Sequence changes in a minibinder against a bacterial MarR family regulator

The target, a DNA-binding transcriptional regulator of the MarR family: MELKNTLGYLLAQTARNIHVRMNDFFSGYGLTLEQWTALKLIKENSPLCQKELARLNHKSPNTIKALVDRLQSKGLIHREEDPSDRRNLILSLTSEGETLVARISPMEDKANALLESPLTKEERVLMKKLLKKMNS

The starting binder, 90 residues long: SREEMLRELRIVREILVRGVLEDPGDSADRLVEAILRRIRSPDIAIFALGGLDRAVRLGARIREGESREEVERELEEFVDRHIANYVRNQ

A model of the two together, with the target as the first chain:
């Protein structure tokens, strides 16, 4: 089988193409896709420690520390010591971070609809089901 | 094609600059509709949506009493930089 026809190659190429498009989108907000992902994970999973953010993102502790430092320097998150375990840093969005997430989310929804637009509704449902099956 | 891409990016520039300045302080909804209607490439539409909020917020400063000429220059600079970044990544 030609490499370009393998499922692994097709999935990797599709993921790369989506990553480029969404980084272009988030650049208008002064963010990378990875920074956006971290903000959403913090919002959705609060209270969230930095160690758990690293696990959710499949990133090293040093990579996540750099990302968290960047988001904090932008005023979008803050971190506090966990009063029950000072080794844990608990992450939360600032009011500025909450406002930014609220402004981006409806536009991200439109961007996701455009990404999916070559597919019919039935094709989208089936693809998501098959991808979940492959990840189980 | 590169020529088709550049043609559509000119439409994006028109929407994000002229469209914003036509009714400064208006919501983004009118311009979202313009992007979805006039831009055929999904990639370019997604890119344009990414810049729209900041373009609209820049334009709103005219309604707040800032110089139209100064705001227009800042808006054009932002939009041109946003487009240049997109082109560089192609």
């Amino acid at each position: 089988m030609e490499l370009k026809n393998t499922l692994g190659y097709l999935l990797a190429q599709t993921a790369r193409n989506i990553h480029v498009r969404m980084n272009d989108f988030f650049s208008g907000y002064g963010l990378t896709l990875e920074q956006w992902t971290a903000l959403k994970l913090i919002k959705e999973n609060s209270p969230l420690c930095q160690k758990e953010l690293a696990r959710l993102n499949h990133k090293s502790p040093n990579t996540i520390k750099a990302l968290v430092d960047r988001l904090q320097s932008k005023g979008l998150i803050h971190r506090e010591e966990d009063p029950s375990d000072r080794r844990n840093l608990i992450l939360s969005l600032t009011s500025e971070g909450e406002t930014l997430v609220a402004r981006i989310s409806p536009m991200e929804d439109k961007a996701n609809a455009l990404l999916e637009s070559p597919l019919t509704k039935e094709e989208r449902v089936l693809m998501k089901k098959l991808l979940k099956k492959m990840n189980s | 094609s590169r020529e088709e891409m550049l043609r559509e990016l000119r439409i994006v520039r028109e929407i994000l600059v002229r469209g914003v300045l036509e009714d400064p302080g208006d919501s983004a909804d009118r311009l979202v509709e313009a992007i979805l209607r006039r831009i055929r490439s999904p990639d370019i539409a997604i890119f344009a949506l990414g810049g729209l909020d900041r373009a609209v917020r820049l334009g709103a400063r005219i309604r707040e009493g800032e110089s139209r000429e100064e705001v227009e220059r800042e808006l054009e600079e932002f939009v041109d930089r946003h487009i240049a970044n997109y082109v560089r990544n192609q």

The site is mostly helical, with a hydrophobic patch formed by target Phe25, Met107, Ala111, Leu114 and Leu115. Ile46 and Leu49, on the binder's third helix, rest on this patch, joined by Val32 and Leu36 on the second. Binder Asp43 and Asp53 form salt bridges with target Arg21 and Arg103 respectively, and Tyr86, on the fourth helix, meets target Asp24.

All structures and outcomes here come from computational prediction, and none is measured. Each mutant is compared with the parent sequence, the best binder up to that point.

1. What happens with methionine in place of Ile46 and tyrosine in place of Leu49? Predicted affinity decreases, and the parent sequence stays. Met46 adds contacts with target Arg21 and Met22, and Tyr49 with target Met107, Ala111 and Leu114, but binder Leu36 loses touch with target Leu114. The longer side chains may reach farther at the expense of the neighboring helix's fit.

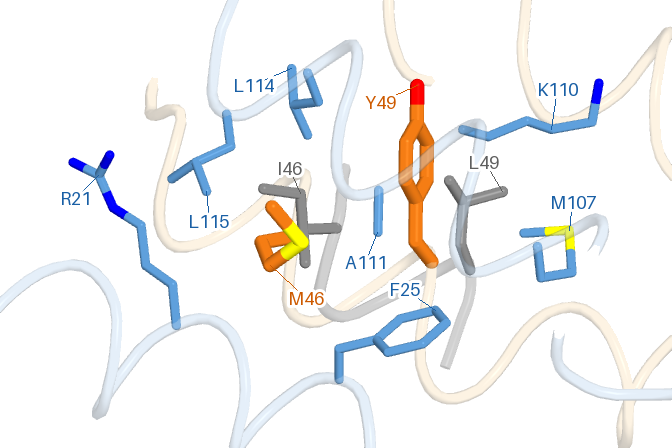
Methionine in place of Ile46 and tyrosine in place of Leu49, with old side chains gray, new ones orange, and target residues, including Phe25 and Leu114, blue. These views use one predicted model apiece and draw its polar contacts as dashes; only those that persist from model to model count as bonds in the text.

2. How does the binder fare with histidine in place of Tyr86 and leucine in place of Gln90? The pair is predicted to be neutral and is not kept. His86 lies against target Asp24, as tyrosine does, and adds a hydrogen bond to it. At the end of the chain, Leu90 gives up only a glancing contact with the same aspartate.

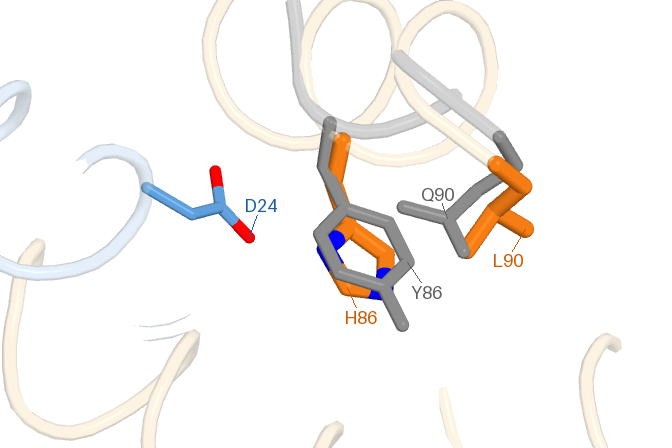
Histidine in place of Tyr86 and leucine in place of Gln90, with target Asp24.

3. What about proline in place of Asp43 and lysine in place of Leu49? The result is a large predicted loss, and the mutant cannot be placed reliably on the target. Proline cannot form the salt bridge to target Arg21, and lysine puts a charge where leucine meets target Phe25 and Lys110. Either mutation could be responsible.

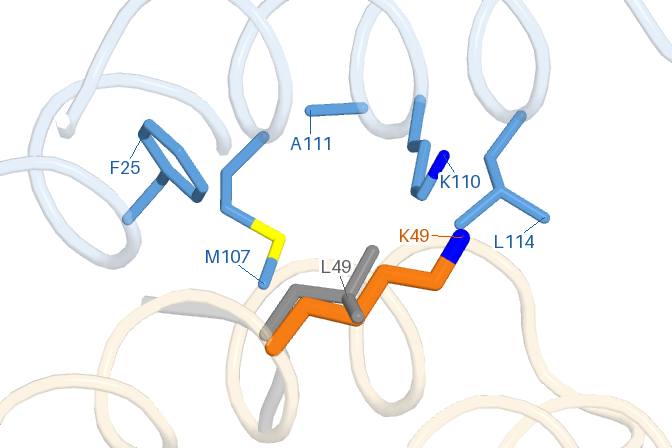
Lysine in place of Leu49, overlaid on the parent's pose beside target Phe25 and Lys110.

4. What follows from isoleucine in place of Gly50 and asparagine in place of Arg54? The calculation strongly disfavors them and gives no dependable bound arrangement. In the parent sequence, both third-helix residues graze target Gly28, and Gly50 also brushes target Phe25 and Tyr29. A branched side chain may not fit at so close an approach, though the two mutations are not separated.

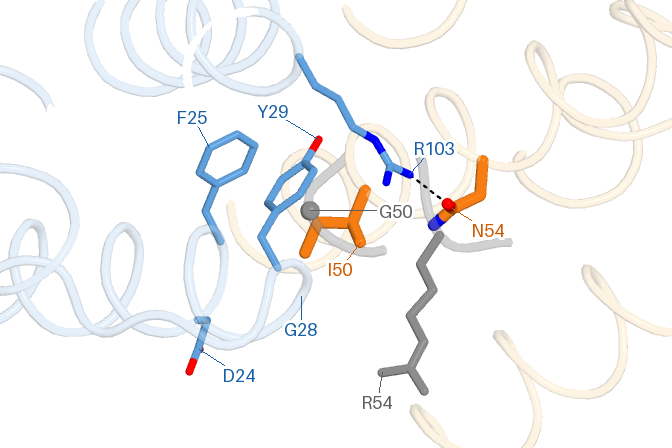
Isoleucine in place of Gly50 and asparagine in place of Arg54, with target Phe25, Gly28 and Tyr29.

5. What is the effect of arginine in place of Pro42 and phenylalanine in place of Ile46? Predicted affinity increases, and this mutant becomes the parent sequence. Proline hardly reaches the target from the start of the third helix, whereas Arg42 hydrogen-bonds to target Ser117 and the backbone of Leu114 and Leu115, and rests on Pro118. Phe46 trades target Phe25 for Arg21 and Met22. The new hydrogen bonds plausibly help, despite Arg42's nearness to the positive target Arg21, but the gain belongs to the pair.

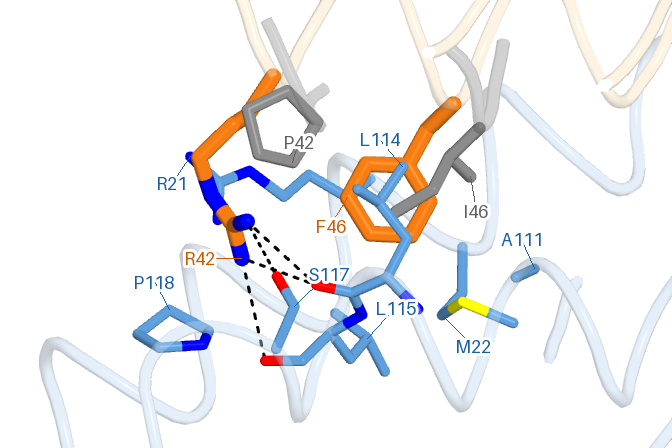
Arginine in place of Pro42 and phenylalanine in place of Ile46, with target Arg21, Leu114, Leu115 and Ser117.

6. How do lysine in place of Arg42 and isoleucine in place of Phe46 compare? Predicted affinity is about the same, so the parent sequence stands. Lys42 makes none of arginine's hydrogen bonds, while Ile46 regains target Phe25 and binder Leu49 regains target Lys110. A loss at one position may be offset at the other.

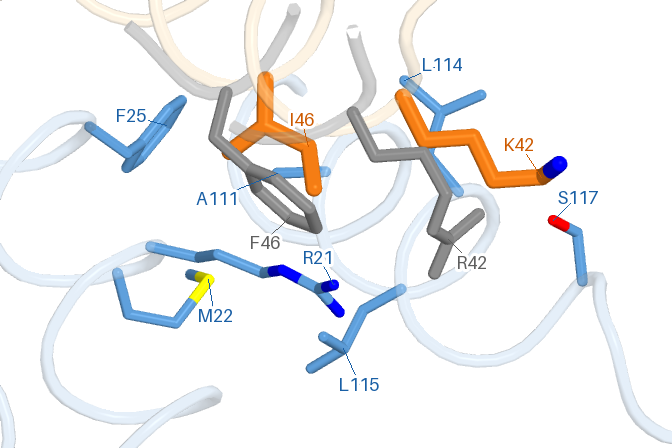
Lysine in place of Arg42 and isoleucine in place of Phe46, with target Phe25, Leu114 and Ser117.

7. What comes of histidine in place of Phe46 and glutamate in place of Arg57? They are predicted to impair binding severely. Glu57, farther along the third helix, turns a like-charge approach to target Arg103 into a salt bridge, and His46 hydrogen-bonds to the backbone of target Arg21. However, binder Arg42 loses its hydrogen bonds, and a polar ring now sits in the hydrophobic patch, costs that probably outweigh the new bonds.

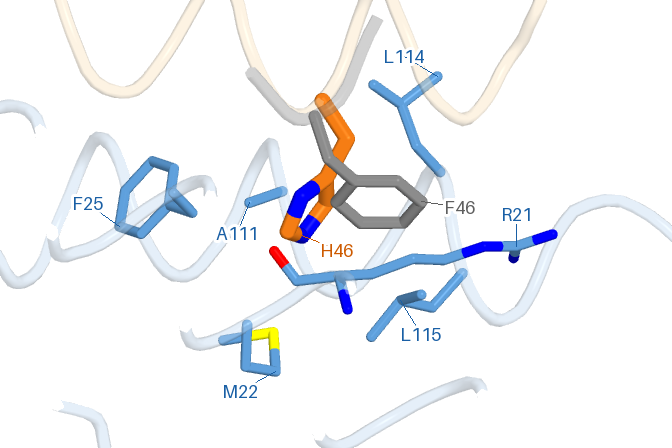
Histidine in place of Phe46, with target Arg21, Phe25, Leu114 and Leu115.

8. And isoleucine in place of Leu49 with tyrosine in place of Asp53? Predicted affinity falls sharply. Ile49 still touches target Phe25, but Tyr53 leaves target Arg103 to lie along Gly28, Tyr29 and Gly30. The binder shifts, separating its Val32 from target Lys110 and its Leu36 from target Leu114, perhaps to make room for the ring.

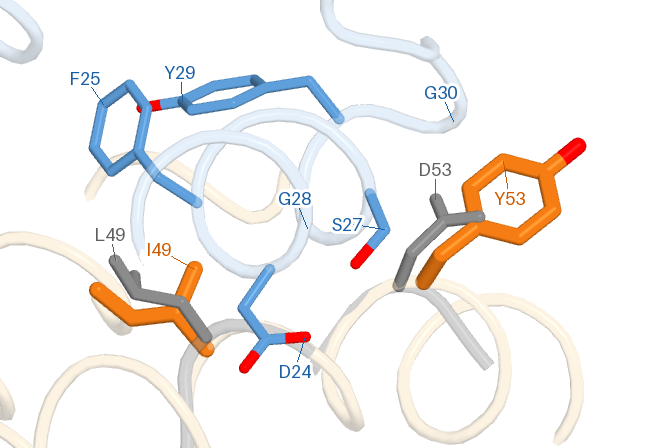
Isoleucine in place of Leu49 and tyrosine in place of Asp53 near target Phe25 and Tyr29, with the parent overlaid on the mutant's pose.

9. What do tryptophan in place of Phe46 and arginine in place of Gly50 bring? They bring a large predicted loss. Trp46 keeps phenylalanine's partners and adds target Phe25. Arg50 forms a salt bridge with target Asp24, which loses its contact with binder Tyr86. The contacts alone do not explain so large a drop, although crowding by two bulky residues is possible.

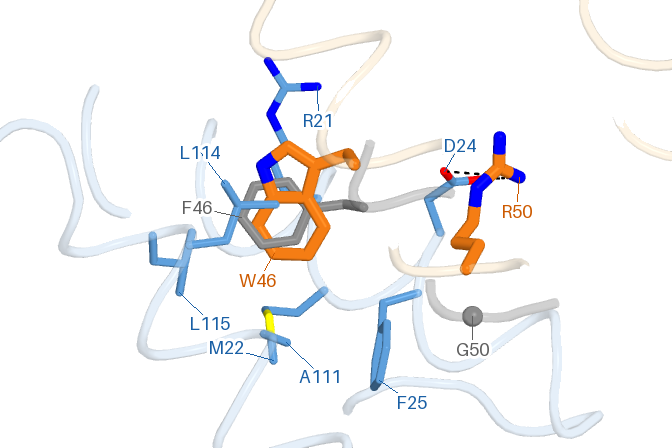
Tryptophan in place of Phe46 and arginine in place of Gly50, with target Met22, Asp24 and Phe25.

10. What happens with alanine in place of Asp43 and isoleucine in place of Phe46? There is a large predicted gain, and both mutations enter the parent sequence. Ala43 nestles against target Arg21, replacing a salt bridge with nonpolar contact. Ile46 exchanges target Met22 for Phe25, and binder Phe47 now reaches target Asp24, though Arg42 loses its bond to target Ser117. Isoleucine gives no net gain alongside Lys42 in mutant 6, which hints that alanine helps the helix settle, but no mutant tests it alone.

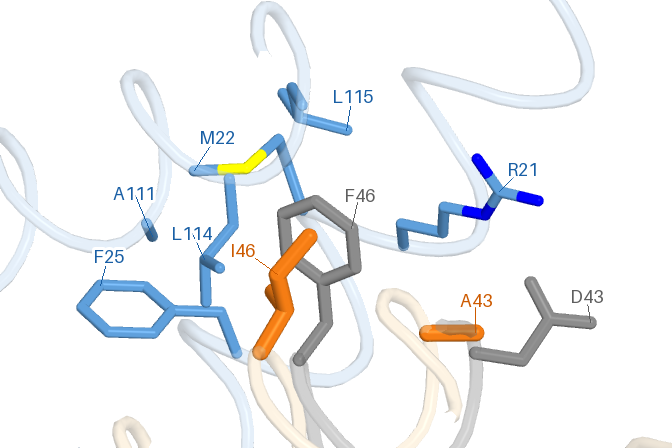
Alanine in place of Asp43 and isoleucine in place of Phe46, with target Arg21, Met22 and Phe25.

11. How does a mutant with valine in place of Arg42 and aspartate in place of Arg57 do? The calculation shows no real preference, and neither mutation is kept. Val42 touches target Leu114 but cannot supply arginine's hydrogen bonds to the target backbone. Asp57 replaces a like-charge pairing with a salt bridge to target Arg103. The two effects may cancel.

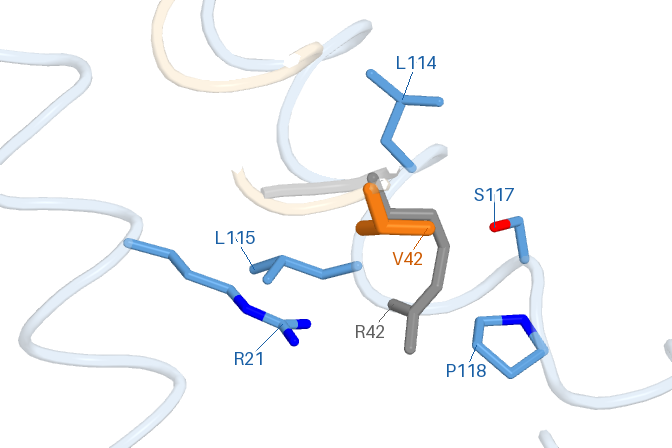
Valine in place of Arg42, with target Leu114, Leu115 and Pro118.

12. What about glutamate in place of Leu49 and alanine in place of Gln90? The combination is predicted to be highly deleterious, and no credible complex emerges. Leu49 sits against target Phe25, Met107 and Lys110, whereas Gln90 only skims target Asp24. As in mutant 3, the likelier cause is a charge at position 49, which would have to shed water to enter the hydrophobic patch.

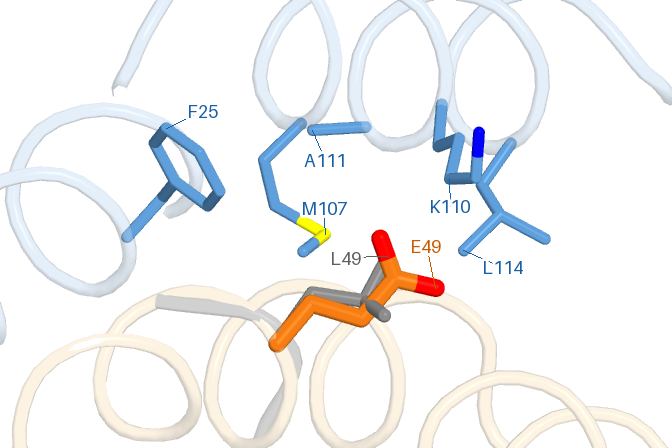
Glutamate in place of Leu49, overlaid on the parent's pose beside target Phe25, Met107 and Lys110.

13. What results from methionine in place of Asp53 and histidine in place of Tyr86? Predicted affinity decreases. Met53 spreads over target Tyr29, Arg103 and Met107 but forfeits the salt bridge to Arg103, while His86 again hydrogen-bonds to target Asp24. Binder Ile46 also loses target Arg21, and Leu49 loses target Met107. Aspartate may suit this polar edge better, though histidine could share in the loss.

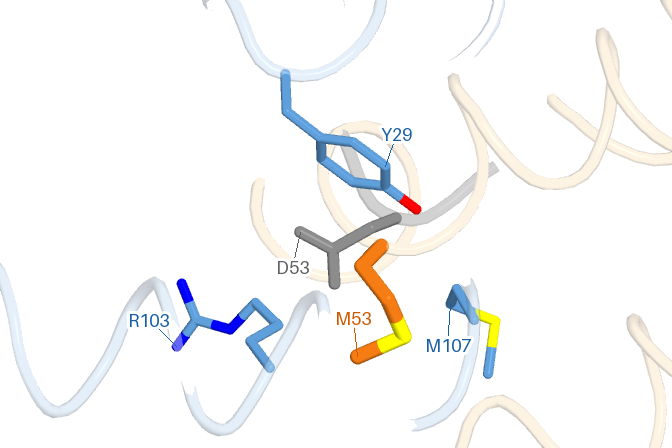
Methionine in place of Asp53, with target Tyr29, Arg103 and Met107.

14. What is the effect of serine in place of Ala28 and phenylalanine in place of Leu49? They are predicted to be neutral, leaving the parent sequence as it is. Ser28, on the second helix, comes just within reach of target Met107. Phe49 retains leucine's contacts and adds target Ala111 and Leu114, so a larger nonpolar residue seems tolerated here without evident benefit.

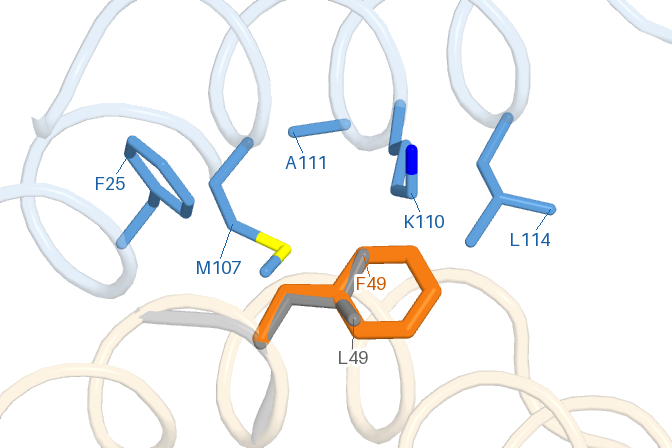
Phenylalanine in place of Leu49, with target Phe25, Met107, Ala111 and Leu114.

15. And leucine in place of Gly51 with valine in place of Leu52? This third-helix pair is predicted to improve binding and is carried forward. Leu51, like glycine, only grazes target Gly28, while Val52 makes a contact with target Met107 that Leu52 lacks. Binder Asp53 gains a hydrogen bond to target Tyr29 and touches Arg103 without the salt bridge. Closer packing may contribute, as may leucine's greater tendency than glycine to form a helix.

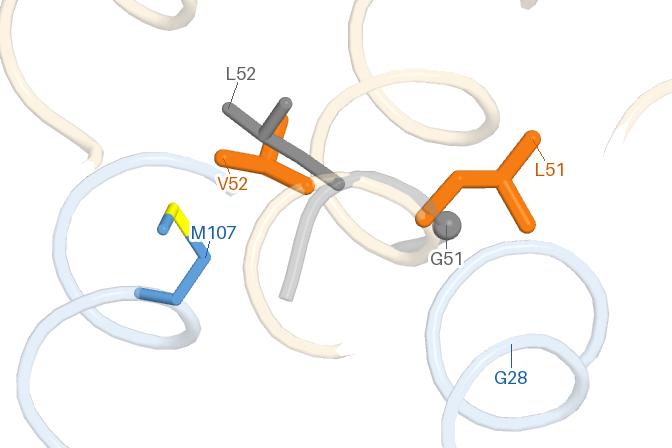
Leucine in place of Gly51 and valine in place of Leu52, with target Gly28 and Met107.

16. How does the binder respond to tryptophan in place of Arg42 and histidine in place of Tyr86? This mutant is disfavored by the calculation. Trp42 lies on target Leu114 and Pro118 without arginine's bonds to the backbone, and His86 swaps packing against target Asp24 for a hydrogen bond. Since His86 is part of a neutral pair in mutant 2, losing arginine is the more plausible cause, though an unproven one.

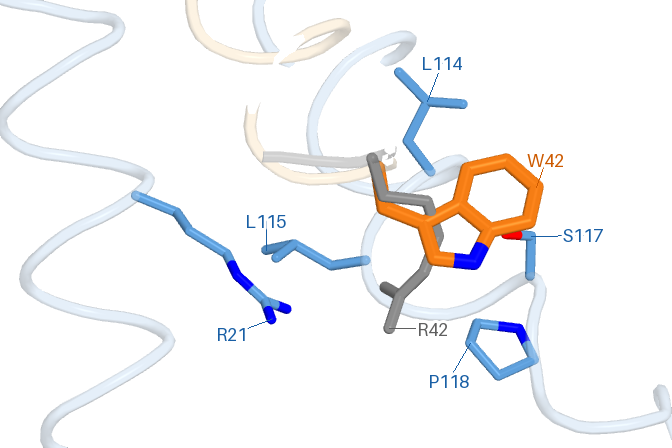
Tryptophan in place of Arg42, with target Leu114, Leu115 and Pro118.

17. What comes of asparagine in place of Gly50 and phenylalanine in place of Asp53? The predicted loss is large, and the binder's position becomes uncertain. Asparagine adds bulk where glycine passes close to the target, and phenylalanine cannot reproduce aspartate's hydrogen bond to target Tyr29. Either might keep the third helix from seating.

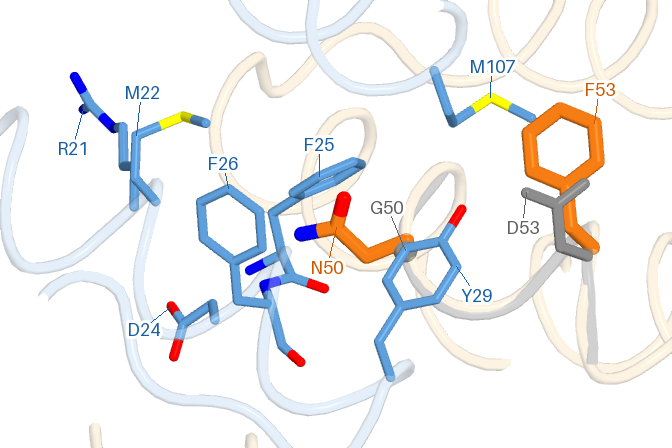
Asparagine in place of Gly50 and phenylalanine in place of Asp53, overlaid on the parent's pose beside target Asp24, Phe25 and Tyr29.

The best design overall is mutant 15: SREEMLRELRIVREILVRGVLEDPGDSADRLVEAILRRIRSRAIAIFALGLVDRAVRLGARIREGESREEVERELEEFVDRHIANYVRNQ

It differs from the start by Arg42, Ala43, Leu51 and Val52, which together give a large predicted gain, and its interface is modelled with confidence.

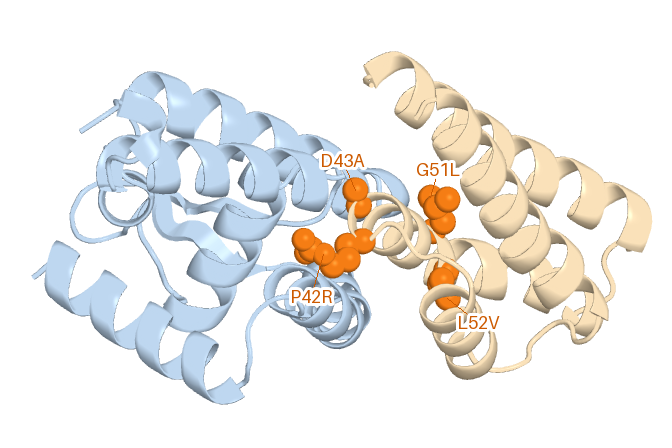
The whole final complex, with the target pale blue, the binder pale orange, and side chains that differ from the start as orange spheres.

What does this target want from a binder? The predictions favor a nonpolar center, with binder Ile46 against target Ala111, Leu114 and Leu115, and binder Leu49 against target Phe25, Met107 and Lys110. Phenylalanine appears acceptable at either position. Binder Val32, Leu36 and Val52 extend this surface, with Val52 favored in company with Leu51.

Around the center, they favor a small alanine at binder position 43 beside target Arg21, glycine at 50, aspartate at 53 near target Tyr29 and Arg103, and tyrosine at 86 against target Asp24. Arginine at 42 supplies hydrogen bonds to the target backbone, although lysine or valine there breaks even when paired with another mutation.

The features to avoid, each seen only in double mutants, are a charge at binder position 49, histidine at 46, larger residues at 50, and methionine or an aromatic ring at 53. Extra contacts and salt bridges do not reliably raise predicted affinity, and the fit of the third helix on the hydrophobic patch appears to matter more.